The target was a carrier domain-containing protein from Actinomycetes: MEDITVVVAELLEQLASARDVAPDAEPSQIIVSSLDQMRFLVGLEERLDVMLDIGDVLPFDLSGRDALVASVRELLAESGVLS

The starting antibody Fv, numbered sequentially along each chain, was: VH: QVQLPESGPRLVKPSETLSLTCSVSGESVSSRDALWTWIRQHPGKGLEWIGNIYLPRNTLYSPSLKTRLTISIDTSKNQFYLRLNSATAADTAVYYCARFGDSYDEDTGTLVPVAVWGQGTTVTVSS VL: DIVMTQSPLSLPVTPGEPASISCRSSQSLERSDGIYLLDWYLQKPGQSPQLLIYLASNRASGVPDRFSGSGSGTYFTLKISRVEAEDVGVYYCMQSFQIPYTFGQGTKVEIK

Nothing here was measured; every structure and outcome is a computed prediction.

The first design combined heavy A34→V, heavy R57→V and light S32→H. Heavy A34 had grazed target L35, heavy R57 had rested on target M51, and light S32 had no stable contact. Bearing these swaps, the binder was predicted to bind far less strongly than the baseline, the starting Fv. No reliable pose emerged, and no single swap could be blamed.

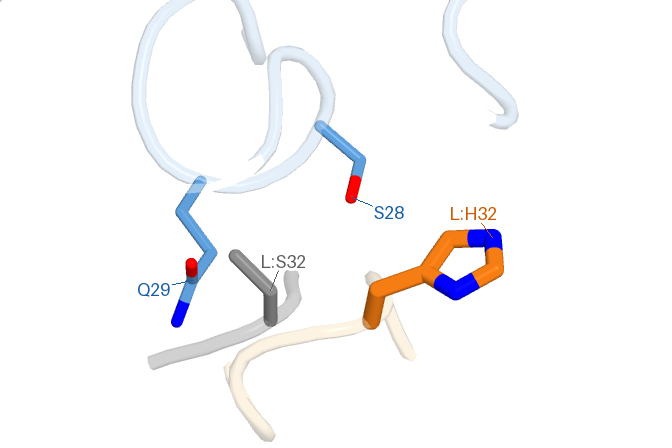
Light S32→H near target S28 and Q29, overlaid on the baseline pose, with the old side chain gray, the new orange and the target's residues blue. Each close-up shows one of several predicted models, with close polar atoms joined by dashes; some don't hold up in repeat predictions, and the text doesn't count them.

Next came heavy D33→P, heavy A34→M and light S32→I. Heavy D33 had formed a salt bridge with target R39. Predicted binding was far worse than the baseline's. The complex could not be placed confidently; removing that charge or enlarging heavy A34 may have contributed.

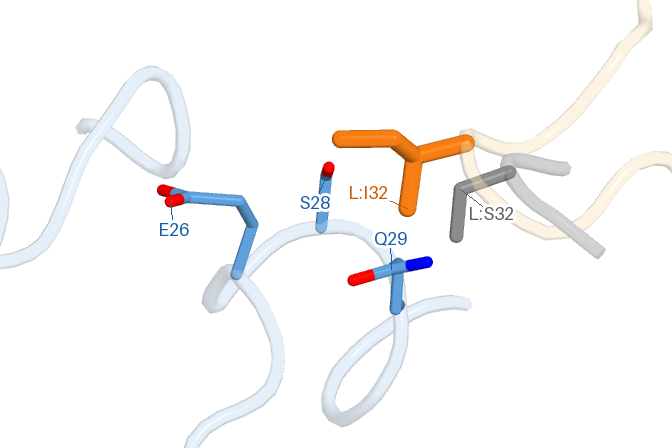
Light S32→I, overlaid on the baseline pose near target E26, S28 and Q29.

Heavy G101→A added a methyl group where glycine had brushed target L35. Per the model, it probably left affinity unchanged. Alanine made the same faint contact, while neighboring heavy D102 stopped packing on target L35. The methyl apparently fitted but offered little.

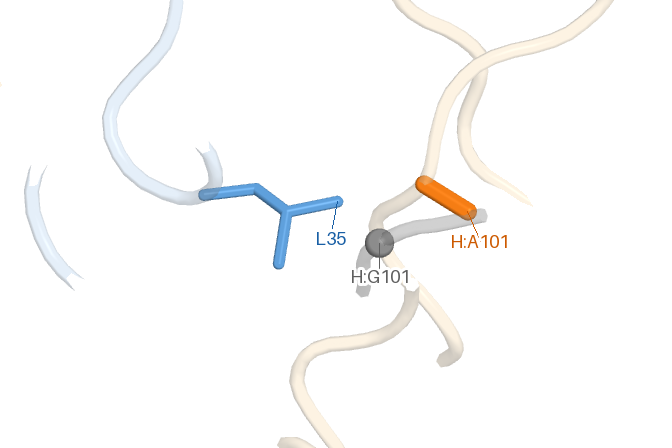
Heavy G101→A beside target L35.

Heavy L60→Q replaced a leucine that lay against target I54. The variant behaved in the model like the baseline. Glutamine only skimmed target M38, and heavy K66 lost its salt bridge to target D56. New light-chain contacts with target D56, V57 and L62 may have compensated.

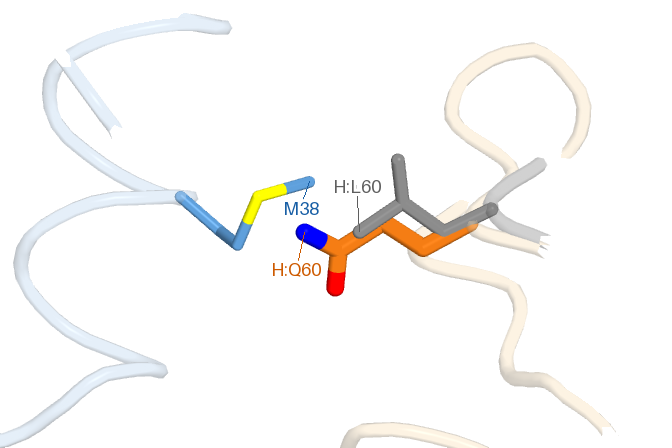
Heavy L60→Q near target M38, with the old binder overlaid on the new pose.

Heavy D102→Y removed an aspartate that packed on target L35 and paired with target R39. With this swap, predicted binding was much weaker. No dependable pose was found. Tyrosine cannot balance arginine's charge and may also have been too bulky.

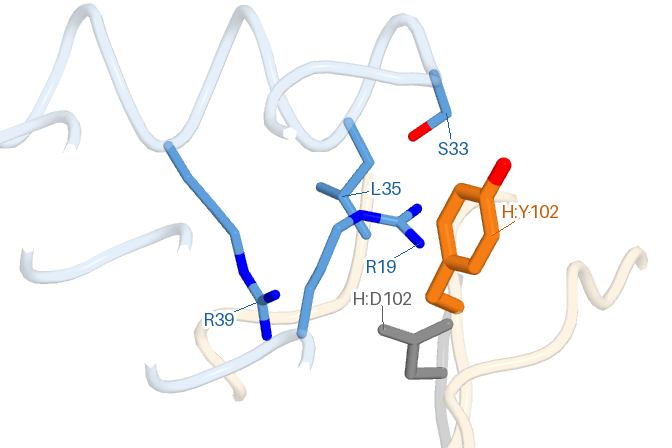
Heavy D102→Y with target R19, S33, L35 and R39.

Heavy Y54→R exchanged a ring that had spanned target L35, M38, R39 and V42. Computed binding fell far below the baseline's. The pose became uncertain, plausibly because a flexible cation suited neither this largely hydrophobic patch nor the positive target R39.

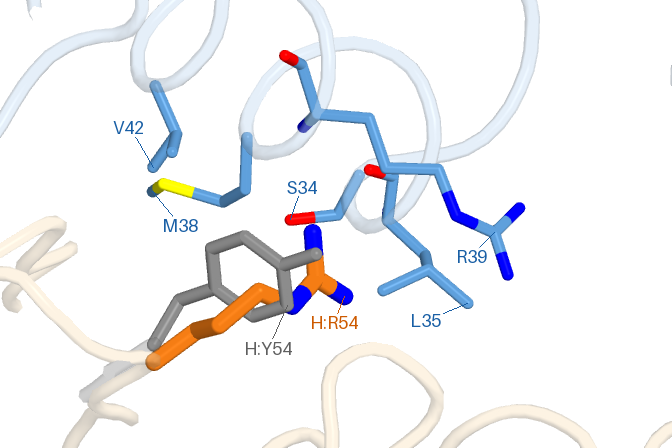
Heavy Y54→R, overlaid on the baseline pose at target S34, L35, M38, R39 and V42.

Light S32→Q lengthened a residue that had no lasting hold on the target. Per the model, it probably boosted affinity, and the design became the baseline. Glutamine packed on target S28 and Q29, its extra reach perhaps helping the loop settle against this polar spot.

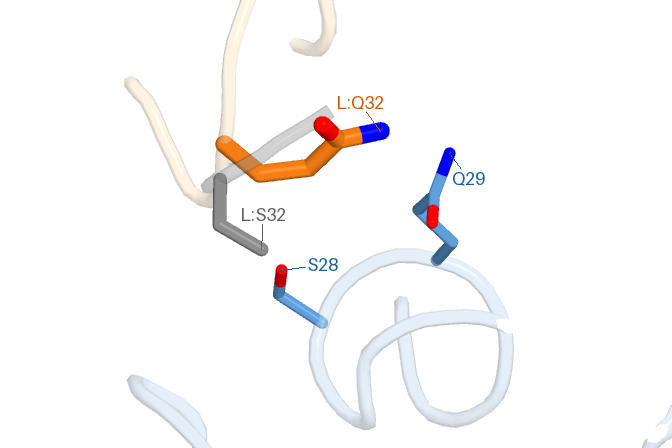
Light S32→Q at target S28 and Q29, with the old binder overlaid on the new pose.

Heavy N58→H altered a residue that packed on target M38 and hydrogen-bonded to target E45. The variant was predicted to be an improved binder and was carried forward. Histidine kept both contacts and added target L41, suggesting that its ring supplied more packing surface while preserving the polar bond. Light R31 and I35 also gained contacts with target L62 and V32, respectively.

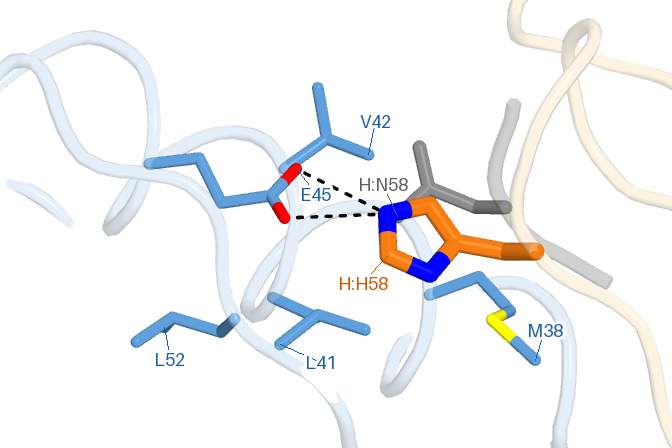
Heavy N58→H among target M38, L41, V42, E45 and L52.

Heavy P56→G, light Q32→S and light Y36→N were tried together. Only light Q32 had held the target, packing on S28 and Q29 and hydrogen-bonding to S28. Bearing these swaps, the binder was expected to bind less strongly. Serine merely grazed target S63, heavy R57 lost a hydrogen bond to the target L52 backbone, and light R31 traded target L62 for S28. The loops may have shifted, though no swap was isolated as the cause.

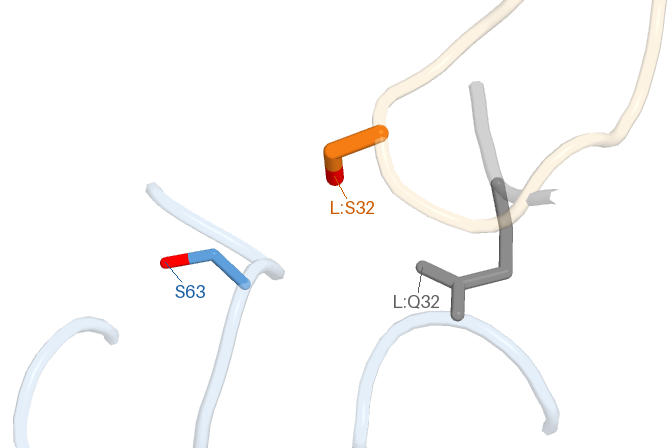
Light Q32→S near target S63, with the old binder overlaid on the new pose.

Heavy A34→E put an acid where alanine had lightly touched target L35. Modelled binding was much worse than the baseline's. Glutamate still only grazed that leucine, while heavy D102 lost its packing there and light Q32 let go of target S28. Together with the valine and methionine designs, this suggested little room for a larger side chain.

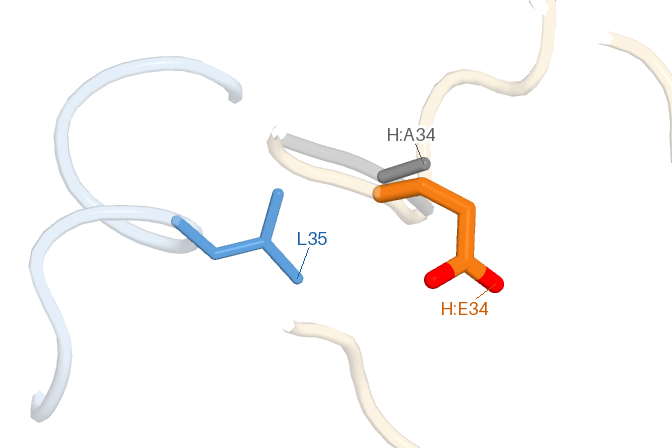
Heavy A34→E beside target L35.

Heavy T110→K changed a residue with no regular target partner. According to the model, affinity probably stayed the same. Lysine just reached target D20, apparently too loosely to help, and heavy R57 lost its bond to the target L52 backbone.

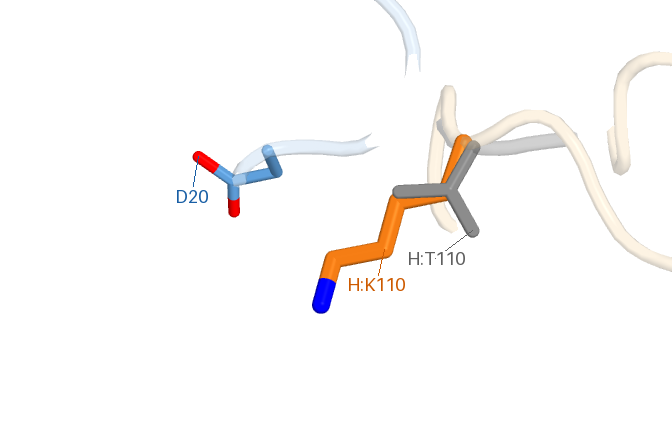
Heavy T110→K near target D20.

Another design joined heavy L55→M, heavy L111→F and light I99→V. Heavy L55 had packed on target V42, heavy L111 had skimmed target R19 and R39, and light I99 had brushed target D56. The variant was computed to be equivalent to the baseline. All three new residues made only glancing contacts, and heavy R57 gained a salt bridge to target D53. These conservative swaps seemed tolerable as a set.

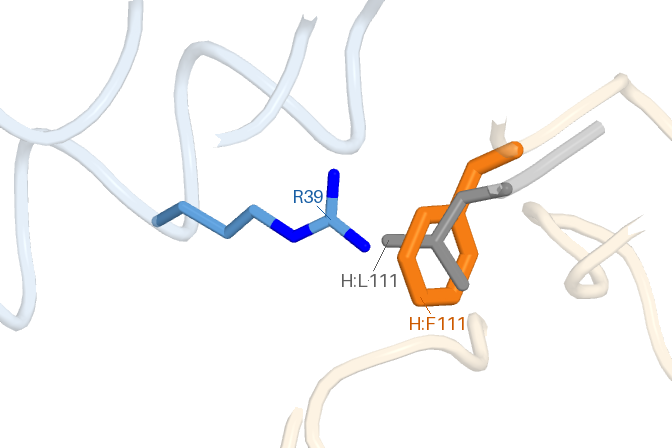
Heavy L111→F near target R39.

Heavy L35→F, L55→N and D102→L followed. Heavy L35 had packed on target S34 and L35, and heavy L55 on target V42. Heavy D102 had bridged target R19 and R39 and touched target L35, though it lay near the like-charged target D36. With these swaps, predicted binding was far weaker. Phenylalanine added target M38, but asparagine lost target V42, leucine kept only target L35, and heavy L60 came off target M38 and L58. The missing salt bridges were a likely contributor, consistent with heavy D102→Y.

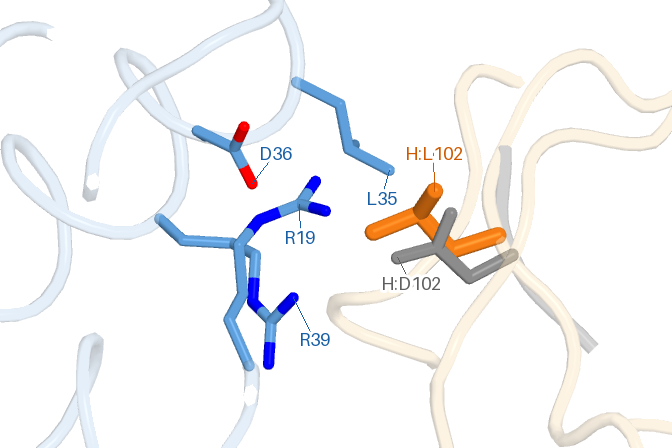
Heavy D102→L with target R19, L35, D36 and R39.

Light Q98→E charged a position with no consistent target contact. Predicted binding was on par with the baseline's. Glutamate found no partner either, which probably explained the indifference.

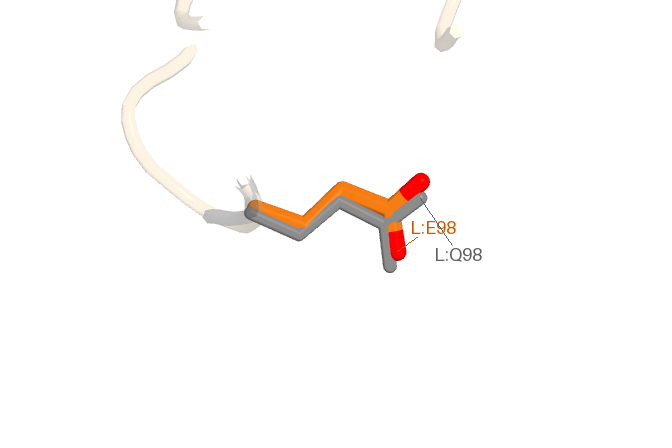
Light Q98→E, with no target residue close enough to draw.

Light L37→P replaced a leucine that grazed target V32. Per the model, it probably lowered affinity sharply. Proline made no stable contact, light R31 left target L62, light Q32 lost its hydrogen bond to target S28, and heavy L60 left target L58. Such scattered losses suggested that proline had distorted the light-chain loop.

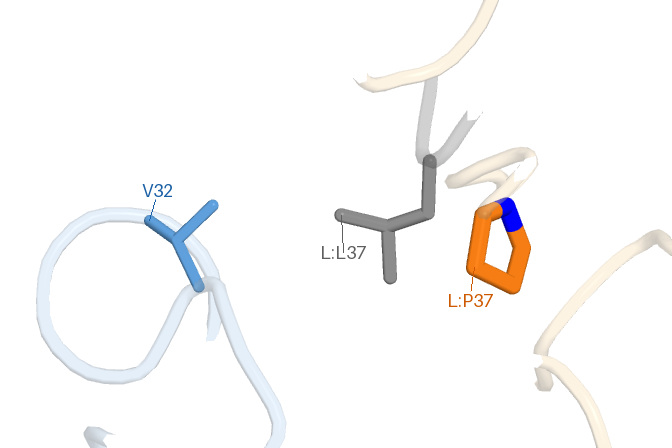
Light L37→P near target V32.

Heavy P113→R and A115→D were combined with light Q32→S. Neither heavy residue had engaged the target, while light Q32 had packed on target S28 and Q29 and hydrogen-bonded to S28. The variant behaved in the model as an improved binder and became the baseline. Serine kept the packing without the bond, and the new heavy residues stayed clear of the target. The contacts did not explain the gain, though they showed that glutamine was dispensable in this setting.

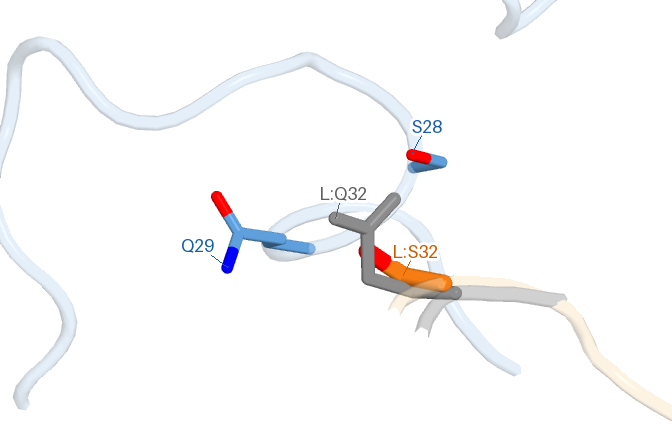
Light Q32→S at target S28 and Q29.

Heavy T110→K was tried on this baseline, where threonine brushed target D20. Bearing the swap, the binder was predicted to bind with unchanged strength. Lysine now formed a salt bridge with target D20, but such a pair may earn little if it remains exposed to water.

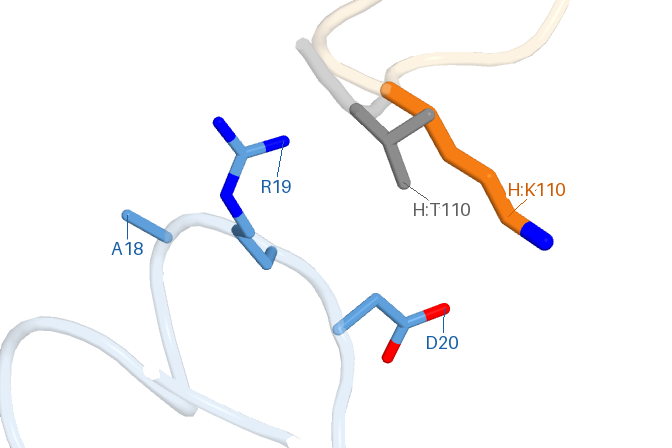
Heavy T110→K with target A18, R19 and D20.

Light D33→E extended an acid that had no settled target contact. Computed binding matched the baseline's. Glutamate likewise engaged nothing, so the extra length presumably went unused.

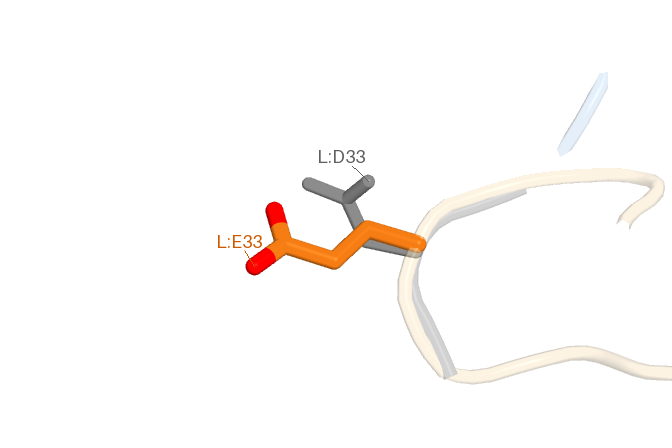
Light D33→E, with no target residue near enough to show.

The best design overall carried heavy N58→H, P113→R and A115→D, with light position 32 back at serine. It had a confidently modelled interface and was predicted to bind far better than the starting Fv: VH: QVQLPESGPRLVKPSETLSLTCSVSGESVSSRDALWTWIRQHPGKGLEWIGNIYLPRHTLYSPSLKTRLTISIDTSKNQFYLRLNSATAADTAVYYCARFGDSYDEDTGTLVRVDVWGQGTTVTVSS VL: DIVMTQSPLSLPVTPGEPASISCRSSQSLERSDGIYLLDWYLQKPGQSPQLLIYLASNRASGVPDRFSGSGSGTYFTLKISRVEAEDVGVYYCMQSFQIPYTFGQGTKVEIK

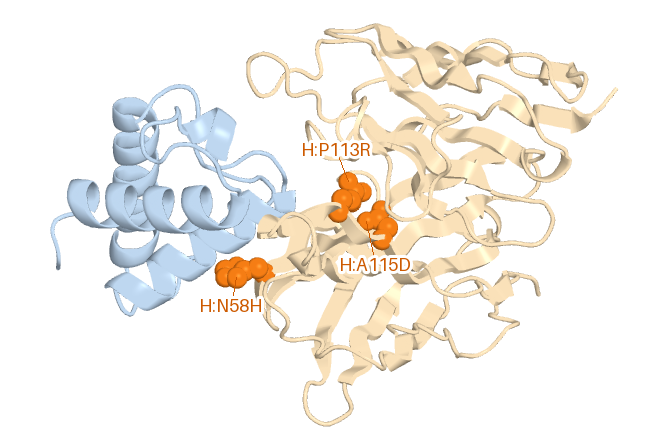
The final complex, with the target pale blue, the binder pale orange and side chains that differ from the start as orange spheres.

The predictions favored hydrophobic cover for the target helix bearing L35, M38, L41 and V42, centered on an aromatic heavy Y54 and flanked by heavy L35 and L55. Histidine at heavy 58 suited the spot where that surface met target E45. Complementary charges surrounded it: heavy D102 faced target R19 and R39, heavy D33 faced R39, heavy R32 faced E46, and heavy R57 faced E45. In the light chain, R31, I35 and L37 gathered around target V32, Y101 hydrogen-bonded to target S34, and position 32 could meet target S28 and Q29 with serine or glutamine, depending on the other swaps.

The predictions argued against enlarging heavy A34, putting arginine at heavy 54, removing the acid at heavy 102 or placing proline at light 37. Adding a charge at heavy 110 or light 98 brought no predicted benefit.